# Side-chain replacements in a minibinder for an Anaerolineae restriction endonuclease

Target sequence: MAFKKQHVEKWIAAEFPGEKLVSMVASGLWTVDYSGTGSRNPGDHRRTELVASLGLDQELQISPFYSTTFYALTEKQIILGTRSGFSNRPKDIIHAAPLDGLIIHWFDDTVGPNRSRNFVTIFSDGKWRADKTGLTALGRPLKNSTADEFVKALGSHAKQVLNP

Starting binder, 81 residues: DDDFDEDDIDWLYLKAYQFFFGGRRYSADELREMIDVMEEFRRAFRRFRRENRHRDRRRYDATEALIELFLRSLRRELRRL

Modelled complex:
């Protein structure tokens, strides 16, 4: 199944009783590479350069080996969690932090027919993660992508990275 | 509530691609989970198709065929273990 708001709402109700889900987005570090060449695409290099330019402390990096993840935004916090790799259901909490001090830098890239939104998330406690979400499937725009809703819901916490 | 939509069809194509061409090995437990999810998916898709029978018949025929191929292939892989 695709990653569904209803499943995240149910999961939030169970994990954080009384909290309301505002928005969510599927994410991951390892995207499908239809060419079979692995994860060395130009967007990954730009994200790495962004991390370096922000001077982020490598000791505070949330593990890049979580490959099937999501962000959930509630009225109180931002949550990074895992998804079941096949069913896309929310599973475990990787990190959660208050919204005050949250910054998510983002930019879009295109590699062939595929478009992605890249994130560099800096949590209020200084921990950070670099990952992305797909904007296309099989070269076509996703009909019900939540990526734009997620950035809109972040408001001033989202900072679009513009190329000079 | 019926939460099946067109993005679930795209999910199917991506997961089938990963299975057939991704080169990953799967454990028996993973294959059993995948079969269970795909059986639930097939039920949801058939319900969705009945509610949308005047739309995109060719695409939905191809989707049905892919679901059946994927389930057969998953069951075959499980039997090999």
């Amino acid at each position: 199944m695709a990653f569904k708001k209803q499943h995240v709402e149910k999961w939030i109700a169970a994990e954080f009783p009384g909290e309301k889900l505002v928005s969510m987005v599927a994410s991951g570090l390892w995207t499908v590479d239809y060419s079979g060449t692995g994860s060395r695409n130009p967007g990954d290099h730009r994200r790495t350069e962004l991390v370096a330019s922000l001077g982020l402390d490598q000791e505070l990096q949330i593990s890049p080996f979580y490959s099937t993840t999501f962000y959930a935004l509630t009225e109180k916090q931002i949550i990074l969690g895992t998804r079941s790799g096949f069913s896309n259901r929310p599973k475990d909490i990787i990190h959660a932090a208050p919204l005050d001090g949250l910054i998510i830098h983002w930019f879009d890239d295109t590699v062939g027919p595929n478009r992605s939104r890249n994130f560099v998330t800096i949590f209020s406690d200084g921990k950070w993660r670099a990952d992305k979400t797909g904007l296309t499937a099989l070269g076509r725009p996703l009909k019900n992508s939540t990526a734009d809703e997620f950035v809109k819901a972040l408001g001033s916490h989202a900072k679009q990275v513009l190329n000079p | 509530d019926d939460d099946f939509d067109e993005d679930d069809i795209d999910w199917l194509y991506l997961k089938a691609y990963q299975f057939f061409f991704g080169g990953r090995r799967y454990s028996a437990d993973e294959l059993r989970e995948m079969i269970d999810v795909m059986e639930e998916f097939r039920r949801a898709f058939r319900r969705f198709r009945r509610e949308n029978r005047h739309r995109d018949r060719r695409r939905y025929d191809a989707t049905e065929a892919l679901i059946e191929l994927f389930l057969r292939s998953l069951r075959r892989e499980l039997r090999r273990l």

The site on the endonuclease was mostly loop: the N-terminal stretch from Met1 to His7, the segment from Ser84 to Arg89, and residues between Ala137 and Ser145, with Val32 and Tyr34 nearby. The binder approached it mainly with its N-terminal loop and helices 1 and 2. All structures and binding effects described here were computed, not measured. Each candidate was made from, and compared with, the best design so far, called the parent.

## The helices facing the target

Predicted affinity for the F21Y+F41V candidate went up. Binder position 21 had no steady target contact with either ring, while Val41 in helix 2 touched target Met1 as Phe41 had. Elsewhere, binder Asp2 gained contact with Met1 and a salt bridge to target Arg89, and binder Glu33 lost its hydrogen bond to target Ser84. The smaller valine may have let the loop settle closer, but neither replacement was tested alone. This candidate became the parent.

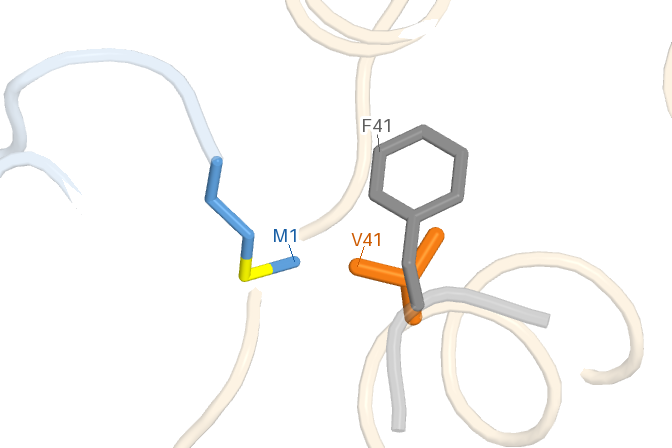
F41V beside target Met1, with the old side chain in gray, the new one in orange and target residues in blue. Each close-up shows one of several predicted models, with close polar atoms joined by dashes; some don't hold up in repeat predictions, and the text doesn't count them.

V37T+V41F made predicted binding weaker. Thr37 in helix 2 still lay against target Phe86 and Ser87, and Phe41 against Met1, but binder Asp2 lost its new contacts as the loop shifted. Either the returning bulk or a hydroxyl beside the Phe86 ring could have been responsible. The parent was kept.

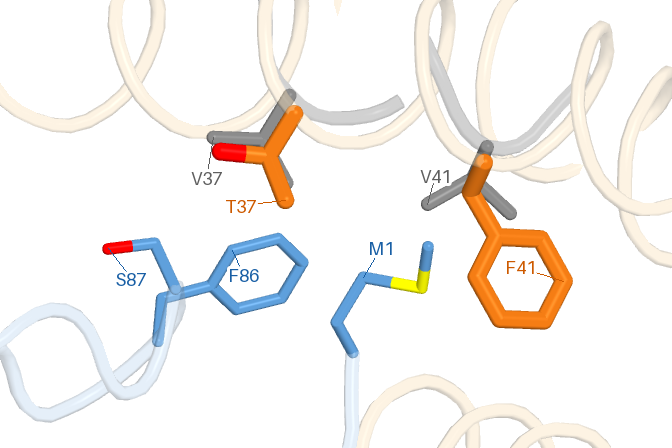
V37T and V41F with target Met1, Phe86 and Ser87.

The combination D3N+L14I+Q18R+I67S improved modelled binding and became the parent. In helix 1, Ile14 reached target Leu138, a hydrophobic contact that Leu14 had not held steadily in the previous parent. Asn3 kept the backbone hydrogen bond to target Lys4, and the bond from binder Glu33 to Ser84 returned. Positions 18 and 67 had no steady target contact before or after. Ile14 was a plausible contributor, though its share was not isolated.

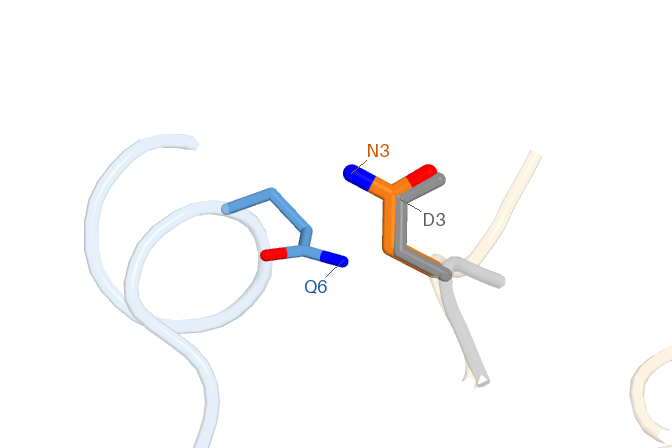
D3N near target Gln6.

In the D8N+E33L+V37R+E40F candidate, predicted binding was far weaker than in the parent, and no reliable complex emerged. In the parent, Asp8 and Glu40 formed salt bridges with target Lys4 and Arg89, Glu33 bonded to Ser84, and Val37 lay against Phe86 and Ser87. Removing three acids and adding an arginine probably suited this basic surface poorly.

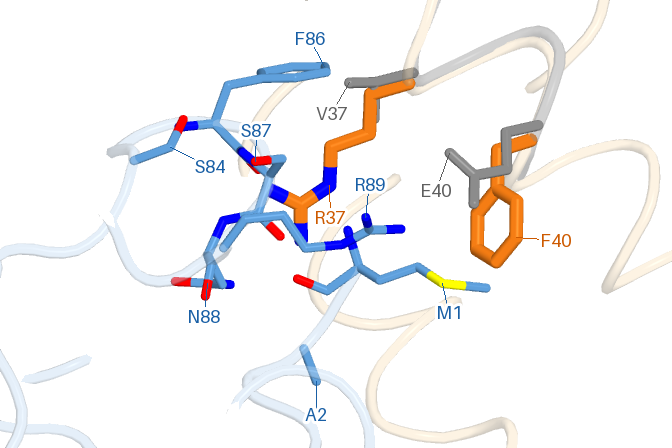
V37R and E40F laid onto the parent's pose, near target Met1, Ser84, Phe86, Ser87 and Arg89.

## The N-terminal loop and the contacts around target Met1 and Phe86

Predicted affinity for D2E stayed about the same. Like Asp2, Glu2 touched target Met1, hydrogen-bonded to His7 and paired with Arg89, and it added some packing against His7. The flexible loop apparently accommodated either length of acid. Asp2 stayed in the parent.

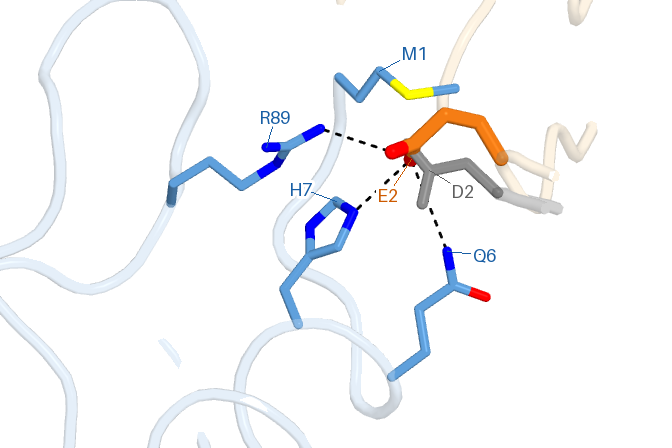
D2E with target Met1, Gln6, His7 and Arg89.

W11F made modelled binding weaker and was dropped. Trp11 in helix 1 had rested against target Met1 and Phe86 and hydrogen-bonded to their backbone. Phe11 touched Met1, Ala2, Val32 and Leu142, but lost Phe86 and, lacking the indole NH, the hydrogen bonding. The new nonpolar contacts apparently could not replace a ring that both packed and donated a hydrogen bond.

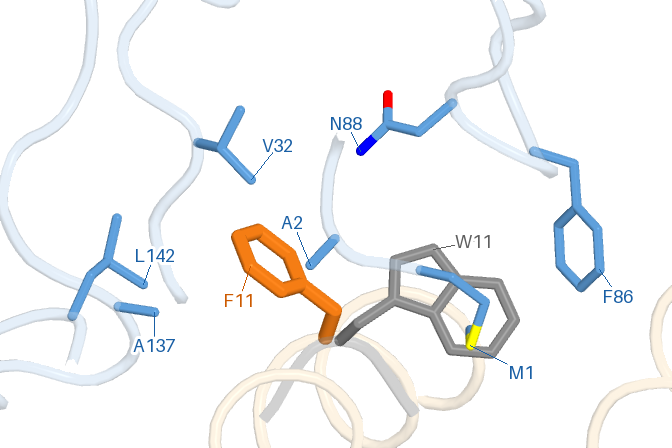
W11F among target Met1, Ala2, Val32, Phe86 and Leu142.

The next replacement, M34D, sharply worsened predicted binding and left no dependable placement of the binder. Met34 in helix 2 had lain against target Phe86. A short, charged aspartate would give up that nonpolar contact and be costly to shield from water, a likely reason for the loss.

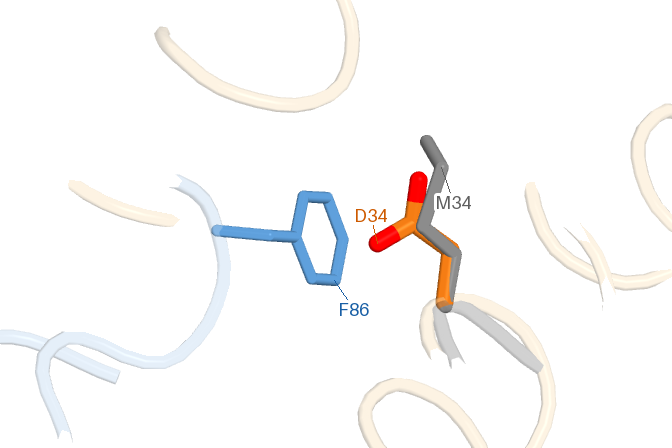
M34D laid onto the parent's pose beside target Phe86.

With D8N, the computed association was far weaker than the parent's, again without a trustworthy complex. Asp8 in helix 1 had hydrogen-bonded to the backbone of target Ala2 and formed a salt bridge with Lys4. Asparagine is nearly the same size but neutral, which pointed to a need for the carboxylate. This replacement alone could have accounted for the earlier loss in the candidate that included it.

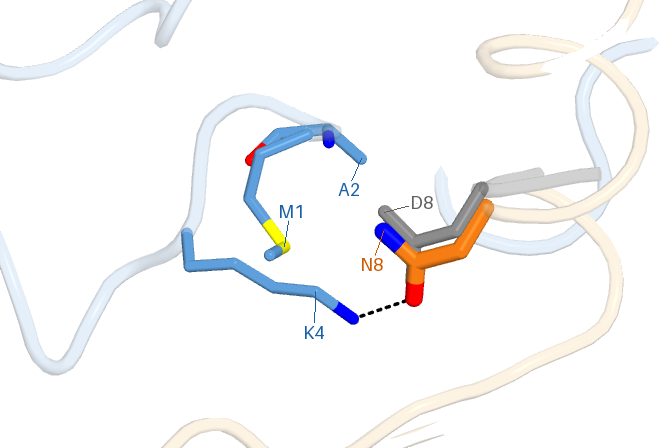
D8N with target Met1, Ala2 and Lys4.

## Contacts toward target Leu138, Lys4 and Ser84

Predicted affinity for I14Y went down. Binder Ile14 had touched target Leu138, whereas Tyr14 met target Tyr34 instead. A compact aliphatic group seemed to suit this spot better than a long aromatic one, and Ile14 was retained.

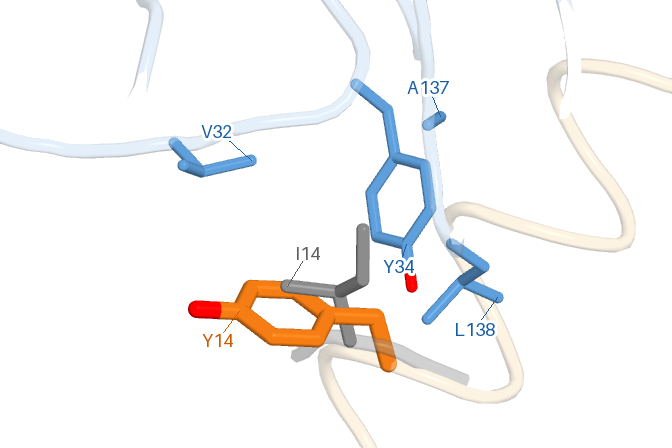
I14Y with target Val32, Tyr34, Ala137 and Leu138.

N3M made no real difference to predicted binding. Both residues hydrogen-bonded to target Lys4 through the backbone, as the original aspartate had, which probably explained the tolerance for such different side chains. The parent kept Asn3.

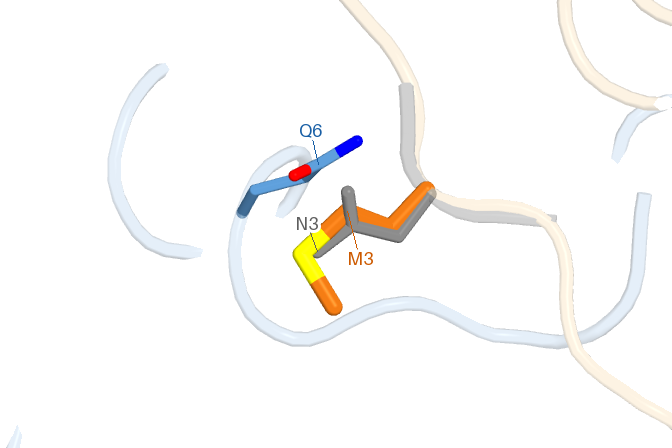
N3M near target Gln6.

E33N worsened modelled binding and was set aside. Glu33 in helix 2 had hydrogen-bonded to target Ser84, while Asn33 found no steady partner. The shorter, neutral side chain probably could not reach the serine hydroxyl or accept its hydrogen bond as well.

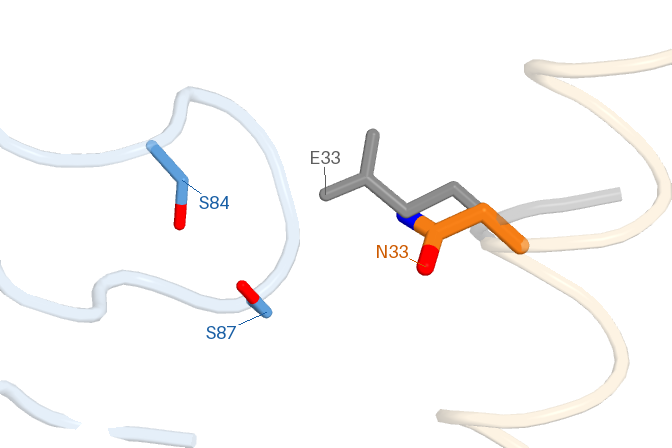
E33N with target Ser84 and Ser87.

In the F4L+D8E+E33Y+A44L candidate, the predicted interaction was far weaker than in the parent, and the binder could not be placed with confidence. Binder Phe4 and Ala44 had only grazed the target, but Asp8 had engaged Ala2 and Lys4, and Glu33 had engaged Ser84. Glu8 kept the charge with a longer reach, so geometry may have mattered too, although the other replacements prevented a firm reading.

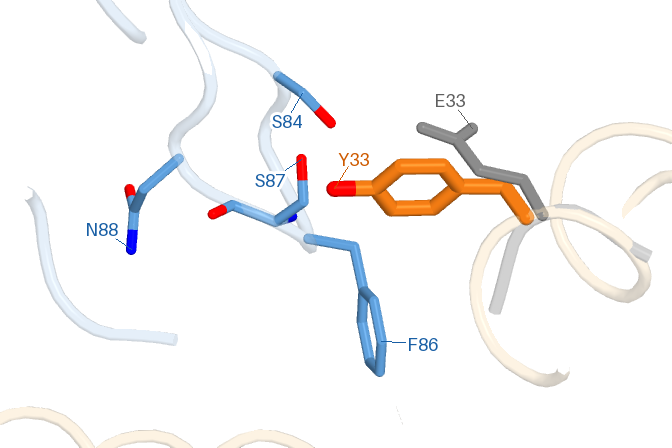
E33Y laid onto the parent's pose near target Ser84, Phe86, Ser87 and Asn88.

## The target's N-terminal stretch and Arg89

Predicted affinity for D2L went up, and this candidate became the parent. Leu2 gave up the aspartate's hydrogen bond to target His7 and salt bridge with Arg89, and instead lay against Met1 and Lys4. Neighbouring binder Asn3 gained packing and hydrogen bonds with target Gln6. Nonpolar contact and a better-seated loop appeared to outweigh the polar interactions available to an acid here.

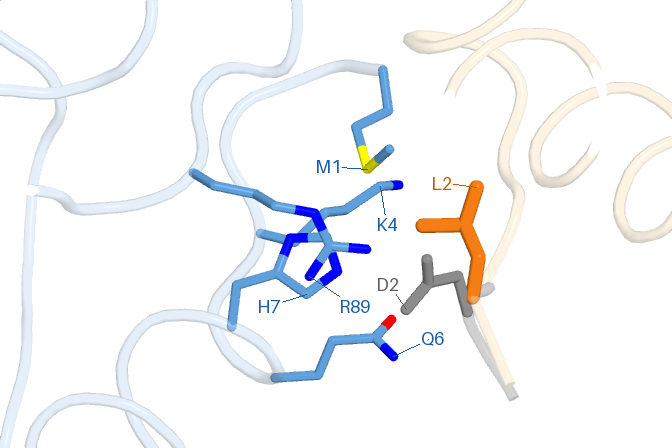
D2L with target Met1, Lys4, Gln6, His7 and Arg89.

L2A+F4Y made computed binding weaker. Ala2 of the binder touched target Lys4, Gln6 and His7 but no longer Met1, which was now met by Tyr4, where Phe4 had only brushed Lys4. Binder Asp1 and the Asn3 side chain lost their hold on Gln6. The loop seemed to sit less well, though either replacement might have moved it. Leu2 and Phe4 were kept.

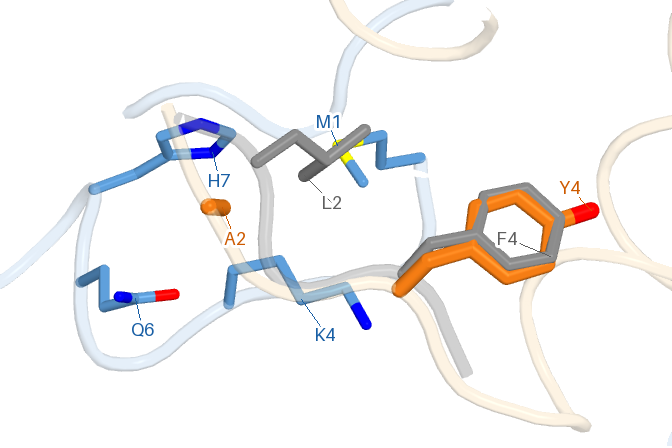
L2A and F4Y with target Met1, Lys4, Gln6 and His7.

E40W greatly worsened predicted binding. Glu40 in helix 2 had formed a salt bridge with target Arg89, whereas Trp40 leaned on Met1. The hydrogen bonds from binder Asp1 and Asn3 to Gln6 also disappeared. The large ring probably both left Arg89 without its acidic partner and disturbed the loop, so Glu40 stayed.

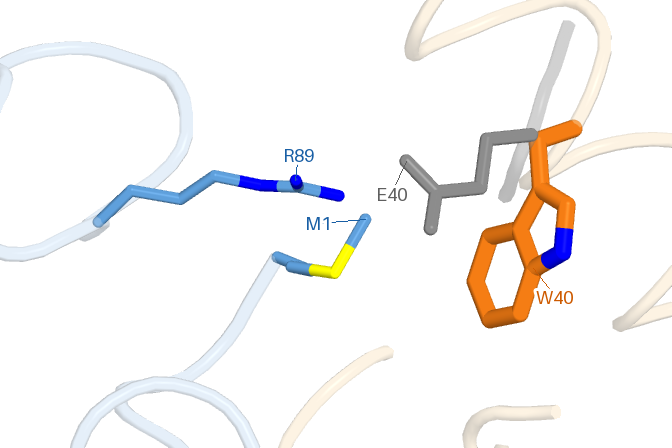
E40W with target Met1 and Arg89.

## Across the binding face

In the D7Y+D8M+W11I+K15I candidate, modelled binding was far weaker than in the parent, with no credible bound arrangement. In the parent's helix 1, Asp7 hydrogen-bonded to the backbone of target Lys143 and Asn144, Asp8 to that of Ala2, Trp11 to that of Met1 and Phe86, and Lys15 to that of Gly85. The new, largely nonpolar side chains probably left this exposed backbone unsatisfied, and the salt bridge to Lys4 was no longer possible.

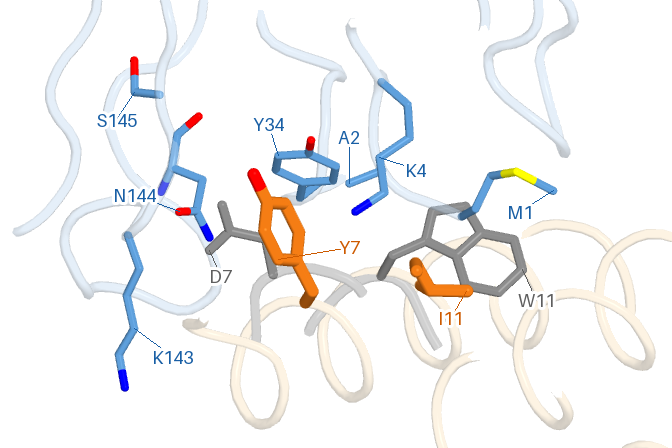
D7Y and W11I laid onto the parent's pose near target Met1, Ala2, Lys4, Tyr34, Lys143 and Asn144.

Predicted affinity for F4M+I14F+E33N+V37A fell steeply, and the model gave no reliable complex. Binder Phe4 had been marginal, but Ile14 had met target Leu138, Glu33 had bonded to Ser84, and Val37 had touched Met1, Phe86 and Ser87. E33N had already been unfavorable alone. An aromatic at 14 and a smaller residue at 37 may have added to the cost.

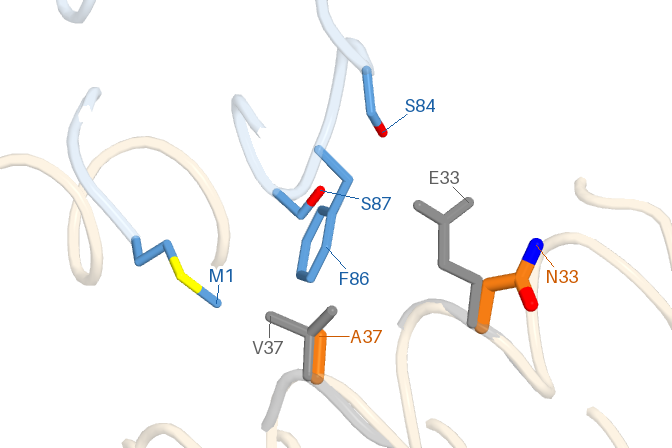
V37A and E33N laid onto the parent's pose near target Met1, Ser84, Phe86 and Ser87.

N3T+M34E made predicted binding far weaker and left the binder's position unresolved. Asn3 had engaged target Lys4 and Gln6, and Met34 had lain against Phe86. As with M34D, an acid beside that ring was the likelier cause. Position 3 had tolerated methionine, but that was before its Gln6 contacts formed, so N3T could have contributed.

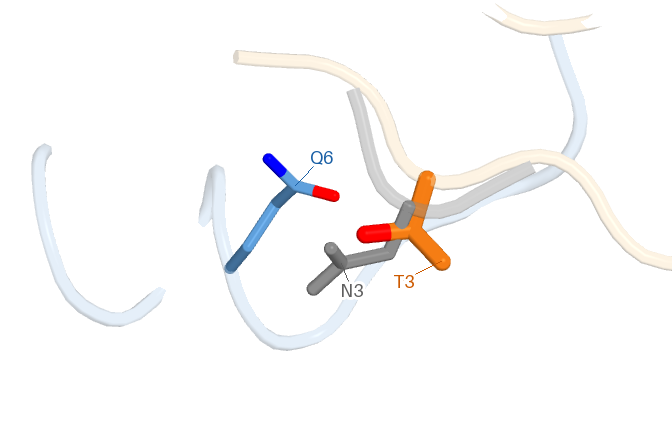
N3T laid onto the parent's pose near target Gln6.

## The resulting interface

The best design overall was the D2L candidate, carrying D2L+D3N+L14I+Q18R+F21Y+F41V+I67S relative to the start. Its predicted binding was far better than that of the starting design, and its interface was modelled with confidence.

Final sequence: DLNFDEDDIDWLYIKAYRFFYGGRRYSADELREMIDVMEEVRRAFRRFRRENRHRDRRRYDATEALSELFLRSLRRELRRL

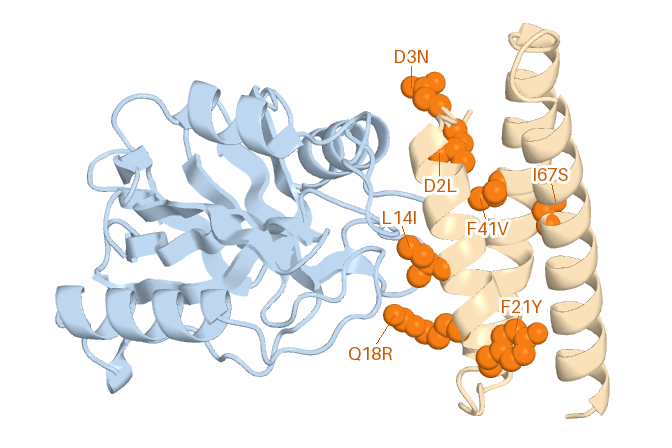
The final complex, with the target in pale blue, the binder in pale orange and side chains that differ from the start as orange spheres.

The predictions favored a nonpolar center over target Met1 and Phe86, bordered by well-placed acids. In the center, binder position 11 preferred tryptophan, which could both pack and hydrogen-bond to backbone, and position 34 preferred methionine to an acid. Val37, Met38, Val41 and Phe70 completed this surface, although the valines were changed only in combinations and the other two were never varied. Leucine suited position 2, against target Met1 and Lys4, and isoleucine suited position 14, against Leu138.

Around that center, the models favored Asp8 for target Ala2 and Lys4, Glu40 for Arg89, and Glu33 for Ser84. Binder Asp7 and Lys15 supplied further hydrogen bonds to target backbone but were not tested singly. The changes to avoid, by these predictions, were neutralizing Asp8, putting an acid at 34, replacing Glu40 with a bulky ring, shortening Glu33 to an amide, swapping Trp11 for phenylalanine, and placing tyrosine at 14.